The target is the invasion associated locus B (IalB) protein.

Target sequence: MRISKSFLGLVGALSLVGSLAAAQEVSNNRVAAKTDWSVFVEDNPKECWSVSVPTETVNTRDGRVVAANRGEILLMVFFRPSANANGQVAFTGGYPFRDGSQVSVEIGGTEYSLFTDGDWAWPATAADDAKLVAAMKRGADAVVTGISSRGTTTKDTFSLLGFTAATEDAEKRCAG

Starting binder sequence: QEYVDDNDEYVRMKRYRQPNGTIAEISVYYDPDEDTYILIIEIASDDEVLVLVFDFPADEIDPEEVFEIGEEIAALFQ

Backbone model:
């Protein structure tokens, strides 16, 4: 049964719930957790990845905070031996990107650009993947900015705490 | 037991550590069916999570103000 809405309070009323009911982890094939990053493994074909969700998100249009219909917001590094993907970075903002736009990833004041296709964004080359992964291993946060096909700008911040441990774990699991 | 559904729209979220070591997460969604903002505040300590949920009529408040209220309420638990 699909729950259309879950509310615990009245308009303007304070409701207190002392439980872990809202703190659920959805885990299927999750094999490790490294601070703010998780490691997943899939077989047939073998694929391993590190992944995180944002610690901060905001959507804007014309400088004003707006609502937007978004799916999952993920920053990931994939290892897929059957496809020679050895540390491929991918981002989804949970929406279709504006055609021809680029996604910006800022780490420590340095900007990296991702090309877009549908709901996903990637560095242009394997060399660009490697540069971005190296920056993510050195940084504290990644700030990812994109623009939707409908003109909404999204800014999603990811913690990089645990990124190195998670990404190297994923690499090891798919190396052999 | 989701506090939001598939039709609710994502507005803003921030998760951070408070001075007392708890983790606060403040999320704002928009419910187009009710024309309300849903403010969800989670305060996590060692073994417990406190969840507070509020609804605001969207024609009475801006989403930035809803988020700021969330920050003020979370600060009561630091």

All structures and binding outcomes here are computed predictions, and none comes from an experiment.

Trial 1 changes E to S at position 9, in the binder's first strand, where the glutamate lies against target A67, A68 and N69. With this replacement on the binder, predicted binding is down against the starting design, which stays the best design so far. S9 reaches only target A67, the pose shifts, and binder M13 loses contact with target E56. Serine is probably too short to cover this target loop.

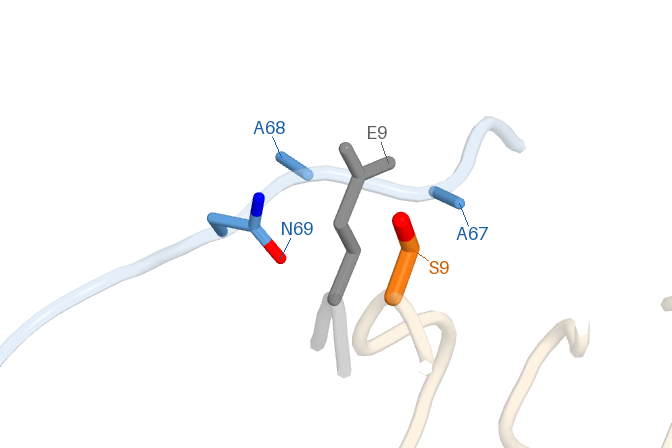
E to S at binder position 9 beside target A67, A68 and N69, with the old side chain gray, the new one orange and target residues blue. These views use one predicted model apiece and draw its polar contacts as dashes; only those that persist from model to model count as bonds in the text.

Trial 2 changes E to A at position 2 and E to I at position 34, two binder loop sites with no stable hold on the target. In silico, the pair should leave affinity about where it is, and neither is kept. The pose moves, but A2 stays free and I34 only grazes target R2, which seems too little to matter.

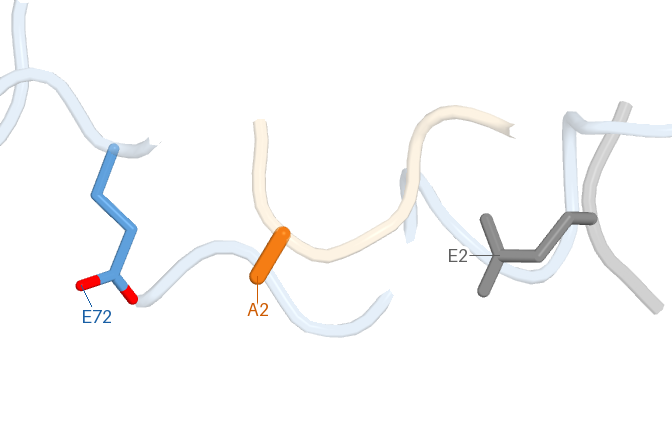
E to A at binder position 2, with target E72 and the old binder laid onto the new pose.

Trial 3 changes E to P at position 2 and D to K at position 33, again binder loop residues without lasting target contacts. This variant is predicted to bind better, and both replacements carry forward. Neither new residue engages the target, and binder E9 loses target A67 as the pose shifts, so the contacts do not explain the gain. A stiffer loop or a less negative charge might contribute, although removing two acids in trial 2 brings no benefit.

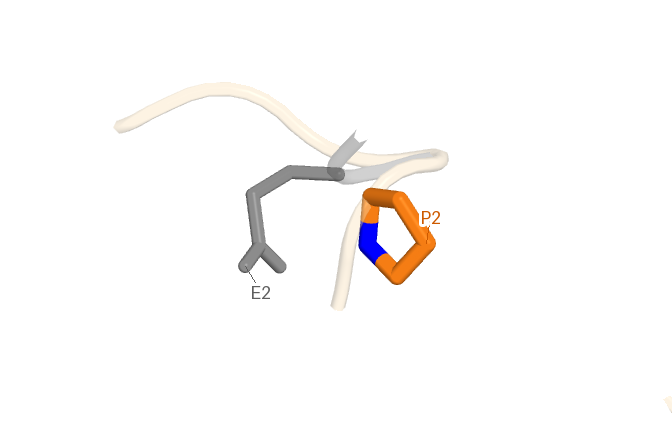
E to P at binder position 2, with the old binder laid onto the new pose and no target residue near enough to draw.

Trial 4 changes R to M at position 12 and E to L at position 64. Binder R12, in the first strand, rests against target V58, while E64, in the helix, touches target V65 and hydrogen bonds to its backbone. The modelled grip on the target neither tightens nor loosens appreciably, so the pair is set aside. M12 keeps the V58 contact, L64 lets go of the target, and binder F54 loses target M1. V58 may need only an aliphatic stretch beside it, though opposing effects of the two replacements could be cancelling.

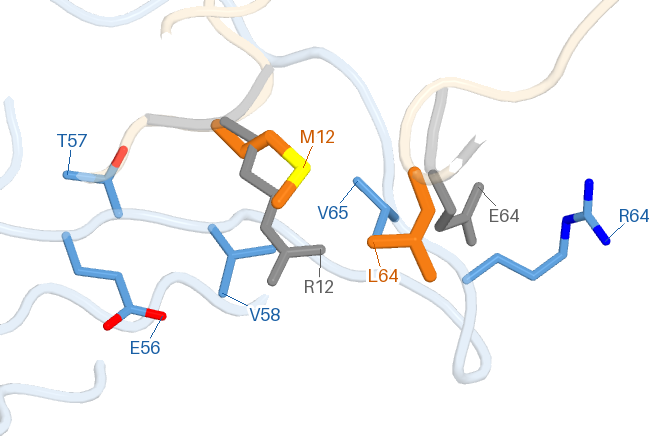
R to M at binder position 12 and E to L at position 64, with target E56, T57, V58, R64 and V65.

Trial 5 changes R to Y at position 15 and S to Y at position 45. Binder R15, in the first strand, pairs backbone to backbone with target T55 and hydrogen bonds to the backbone of P54, while S45 sits in a loop with no regular partner. Introduce these tyrosines and what you get is a large decline in predicted binding, so both are dropped. The variant cannot be placed reliably on the target, leaving no new contacts to read. A rigid ring may fit poorly where flexible arginine meets the target backbone, but position 45 could share the blame.

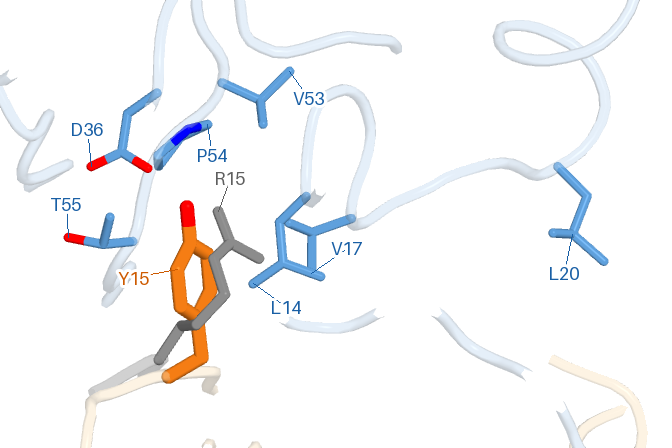
R to Y at binder position 15, with target residues including D36, V53, P54 and T55.

Trial 6 changes V to L at position 51 and L to Y at position 52, in the binder's fourth strand. V51 has no consistent contact, and L52 leans on target I3. The short version for this pair: likely no change in predicted binding, and the best design so far stands. Neither new residue holds the target, binder Y10 loses a hydrogen bond to target T57, and binder F54 parts from target M1. These losses cost little, which suggests that the contacts contribute weakly in this design.

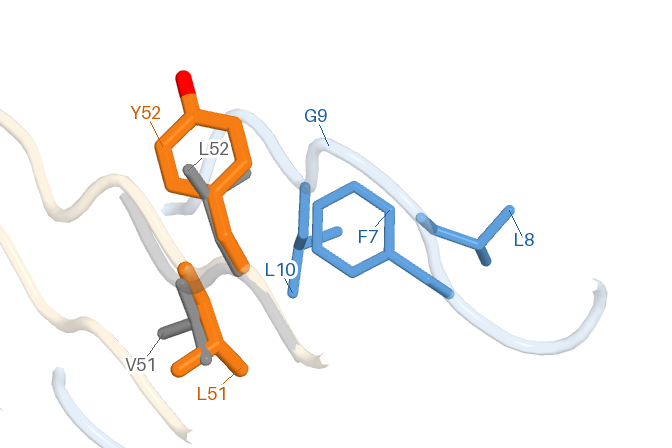
V to L at binder position 51 and L to Y at position 52, with target F7, L8, G9 and L10 and the old binder laid onto the new pose.

Trial 7 changes E to W at position 25 and E to L at position 42. Binder E25, in the second strand, has no settled contact, and E42, in the third, just brushes target L20. With these on the binder, computed binding is down against the best design so far, and neither is retained. W25 meets target V17 and L42 meets target L16. In the shifted pose, binder K14 and R15 form salt bridges with target E56 and D36 respectively, and R15 settles against T55. However, the hydrogen bonds from binder Y10 to target T57 and from binder R15 to target P54 disappear. The added hydrophobic contacts may draw the binder into a less favorable position overall.

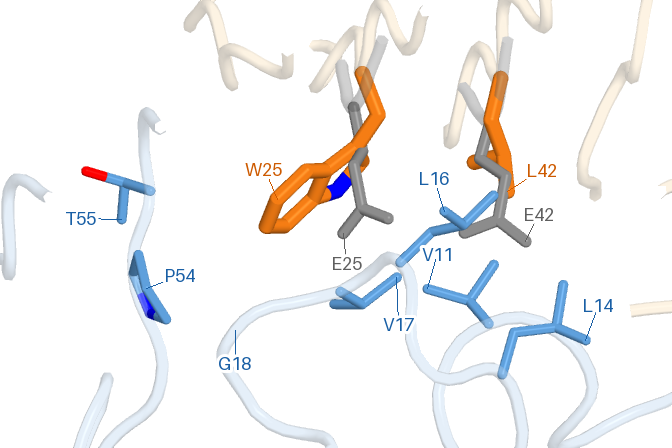
E to W at binder position 25 and E to L at position 42, with target residues including L16, V17 and G18.

Trial 8 changes Y to L at position 3 and V to W at position 53. Binder Y3 is an unengaged loop residue, whereas V53, in the fourth strand, lies against target R2 and pairs with its backbone. In silico, these replacements should lower affinity for the target, and they are not kept. Neither L3 nor W53 makes a stable contact, and binder F54 loses target M1, although binder R15 gains contact with target T55. Valine favors strands, and the much larger tryptophan plausibly disrupts the pairing, though its effect is not isolated.

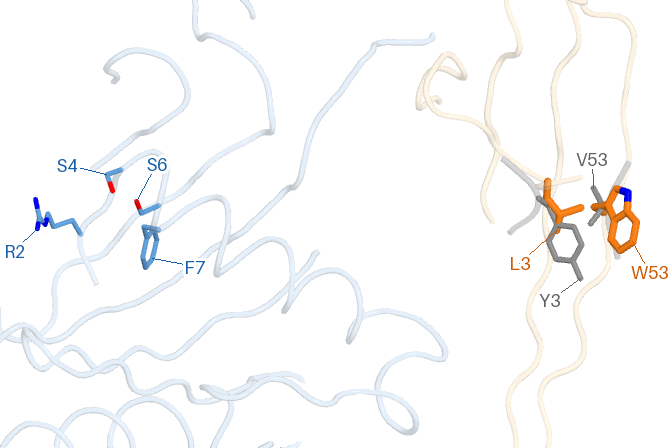
V to W at binder position 53 and Y to L at position 3, with target R2, S4, S6 and F7.

Trial 9 changes R to W at position 15 and E to L at position 42. Binder R15 hydrogen bonds to the backbone of target P54 and T55, and E42 skims target L20. Here the prediction is that the variant binds far worse, and it is discarded. No dependable pose emerges. Since L42 also appears in the milder decline of trial 7, suspicion falls on the aromatic at position 15, as in trial 5.

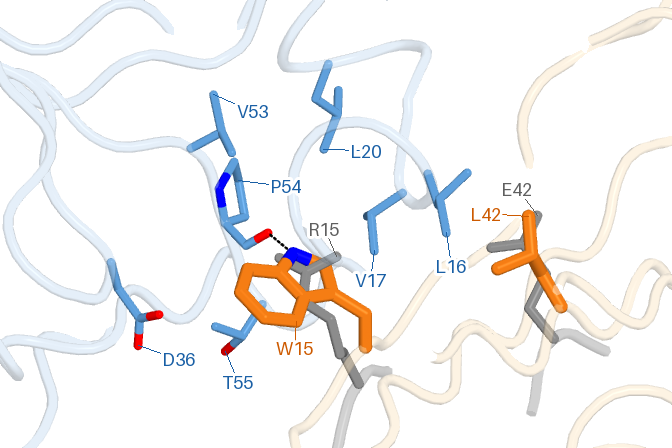
R to W at binder position 15 and E to L at position 42, with target residues including L16, L20, P54 and T55.

Trial 10 changes R to K at position 12, which touches target V58, and E to Q at position 25, which has no firm partner. The predicted grip on the target tightens, and this becomes the best design so far. K12 keeps V58, Q25 lightly meets target S19, and binder R15 comes against target T55 while giving up its bond to P54. Binder Y10 loses both its hydrogen bond and its packing with target T57. A neutral amide may suit the uncharged segment around S19 better than an acid does, but the gain belongs to the pair.

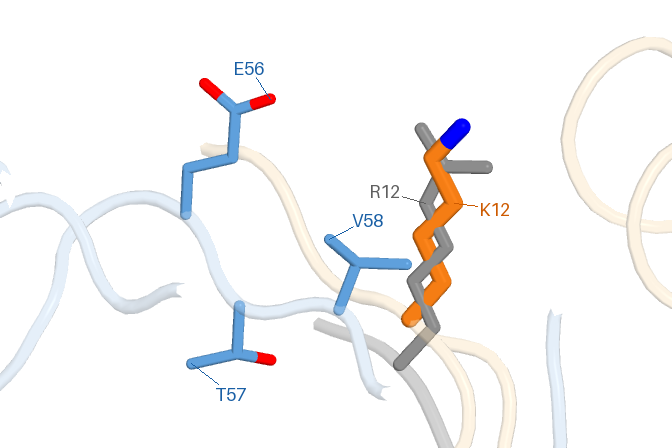
R to K at binder position 12, with target E56, T57 and V58.

Trial 11 changes V to M at position 11 and E to W at position 42. Binder V11, in the first strand, sits against target A67, and E42 now has no persistent contact. Introducing the two gives a steep decline in expected binding, and neither carries forward. Without a trustworthy pose the cause is uncertain. Methionine gives up the compact, branched shape that suits a strand, and tryptophan may crowd the nearby target surface.

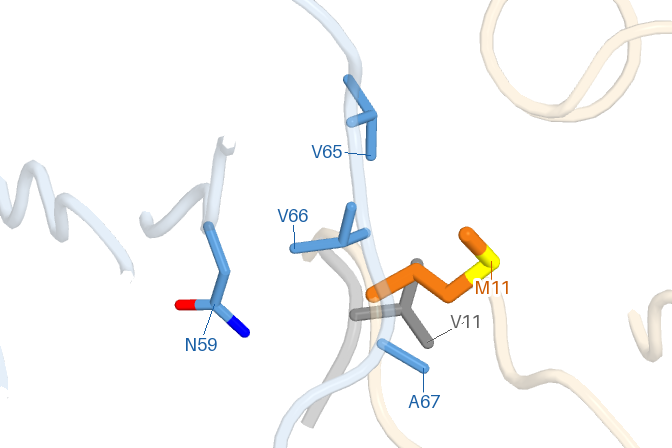
V to M at binder position 11, with target N59, V65, V66 and A67.

Trial 12 changes Q to V at position 25, which grazes target S19, and L to F at position 50, a fourth-strand site with no stable contact. In short, the prediction is worse binding, and the best design so far is unchanged. The pose shifts, with V25 against target V17 and F50 against target K5. As in trial 7, a hydrophobic residue at position 25 finds V17 in a poorer variant, hinting that a polar side chain serves better, although each case includes a second replacement.

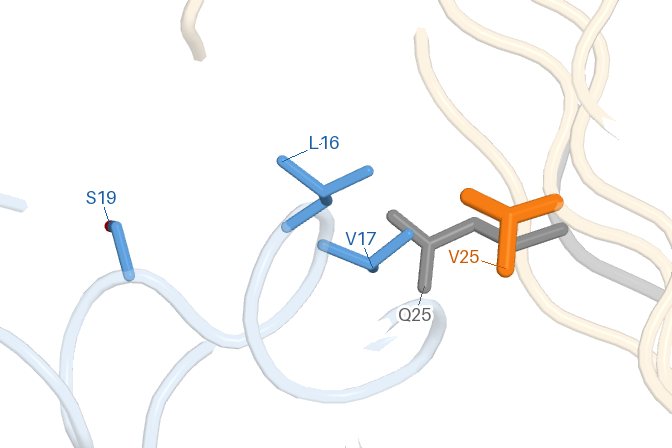
Q to V at binder position 25, with target L16, V17 and S19.

Trial 13 changes K to N at position 14 and P to F at position 63. Binder K14, in the first strand, lies along target E56, and P63, in the helix, touches target V65. With this pair on the binder, predicted binding is far down against the best design so far, and both are dropped. The complex is too uncertain to assign contacts. Asparagine removes length and positive charge beside an acid, while phenylalanine puts bulk where proline is compact, and either could be responsible.

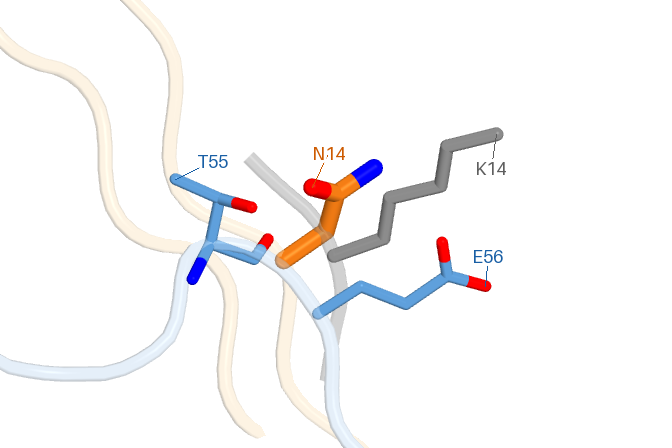
K to N at binder position 14, with target T55 and E56.

Trial 14 changes M to K at position 13 and R to Y at position 15. Binder M13 stretches across target P54, T55 and E56 and pairs with the backbone of T57, while R15 touches T55 and pairs with its backbone. In silico, the replacements should lower affinity sharply, and they are rejected. No credible bound arrangement results, as with the earlier aromatics at position 15. Placing a charge where methionine packs may add a penalty, but this trial cannot separate the two.

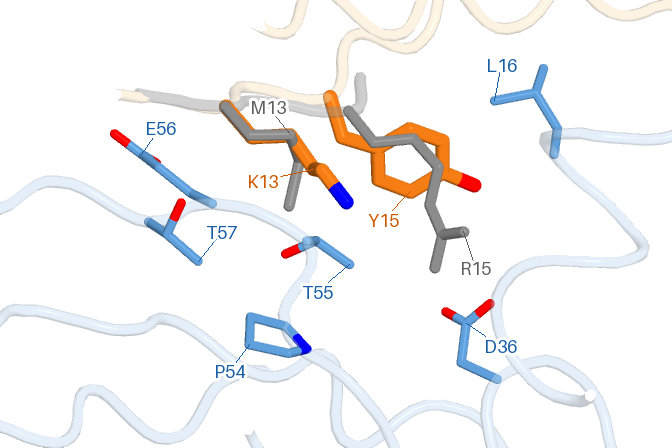
M to K at binder position 13 and R to Y at position 15, laid onto the earlier design's pose, with target residues including P54, T55, E56 and T57.

Trial 15 changes Y to S at position 10, in the binder's first strand. The tyrosine lies against target R70 and I73, and its backbone hydrogen bonds to target N59 and A68. This variant is predicted to bind far better and becomes the best design so far. S10 keeps those backbone bonds and, in place of the ring contacts, adds side-chain hydrogen bonds to N59 and the backbone of A68. As the pose shifts, binder V11 pairs with the backbone of target N59, binder V51 pairs with that of target S4, and binder L52 gains contact with target I3. The small side chain probably lets the chains approach more closely while its hydroxyl ties them together.

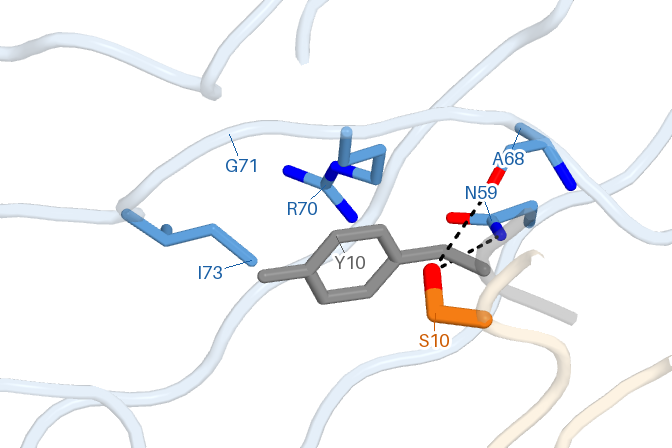
Y to S at binder position 10, with target N59, A68, R70, G71 and I73.

Trial 16 changes E to H at position 9 and Q to S at position 25. Binder E9 covers target A67, A68 and N69, and Q25 now touches target L20 and hydrogen bonds to the backbone of G18. The modelled grip loosens, so neither replacement is kept. H9 covers the same loop, but S25 falls out of contact. Binder S10 also loses its side-chain bond to target N59, and binder V51 and L52 release target S4 and I3. Serine is likely too short to do glutamine's job, though histidine may contribute to the shift.

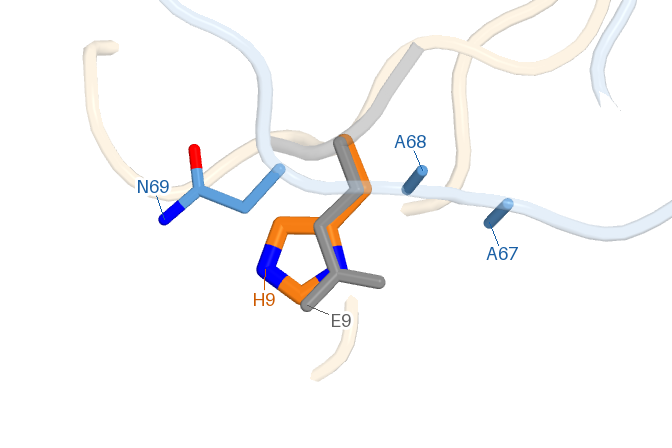
E to H at binder position 9, with target A67, A68 and N69.

The best design overall is that of trial 15, predicted to bind far better than the start and with a confidently modelled interface. It carries E to P at position 2, Y to S at position 10, R to K at position 12, E to Q at position 25 and D to K at position 33.

Final binder sequence: QPYVDDNDESVKMKRYRQPNGTIAQISVYYDPKEDTYILIIEIASDDEVLVLVFDFPADEIDPEEVFEIGEEIAALFQ

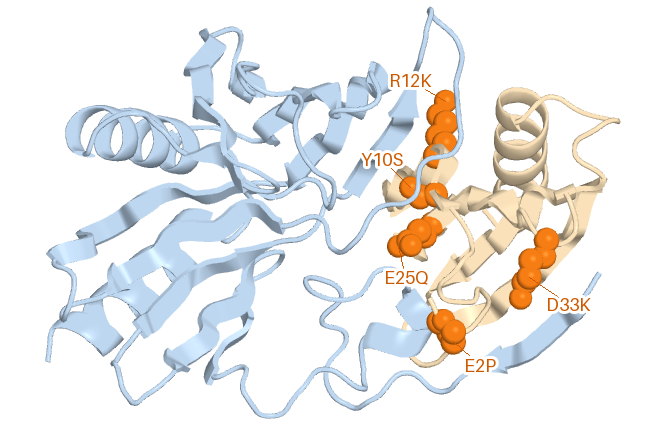
The whole final complex, with the target pale blue, the binder pale orange and the side chains that differ from the start as orange spheres.

The predictions favor a binder that pairs backbones with this target along two strands. Binder positions 9 to 15 follow target P54 to N59 and the A67 to N69 loop, while positions 49 to 55 follow target M1 to L8, with V49, V51 and V53 supplying backbone bonds and D55 a salt bridge to target R2. Binder I23, Q25 and E42 meet target G18 to A21, and binder P63 and E64 rest on target V65.

The clearest preferences, from single replacements, are for a small hydrogen-bonding serine over tyrosine at binder position 10 and for glutamate's reach over serine at 9. Paired replacements more tentatively favor valine at 11 and 53, a long flexible chain such as lysine at 12, methionine at 13, lysine at 14, arginine at 15, glutamine at 25, glutamate at 42 and proline at 63. P2 and K33 are favored together, for no evident reason at the interface. The predictions argue against aromatics at 15 and, less firmly, against large rings at 53 or 63 and hydrophobic side chains at 25 or 42, even where these make new contacts.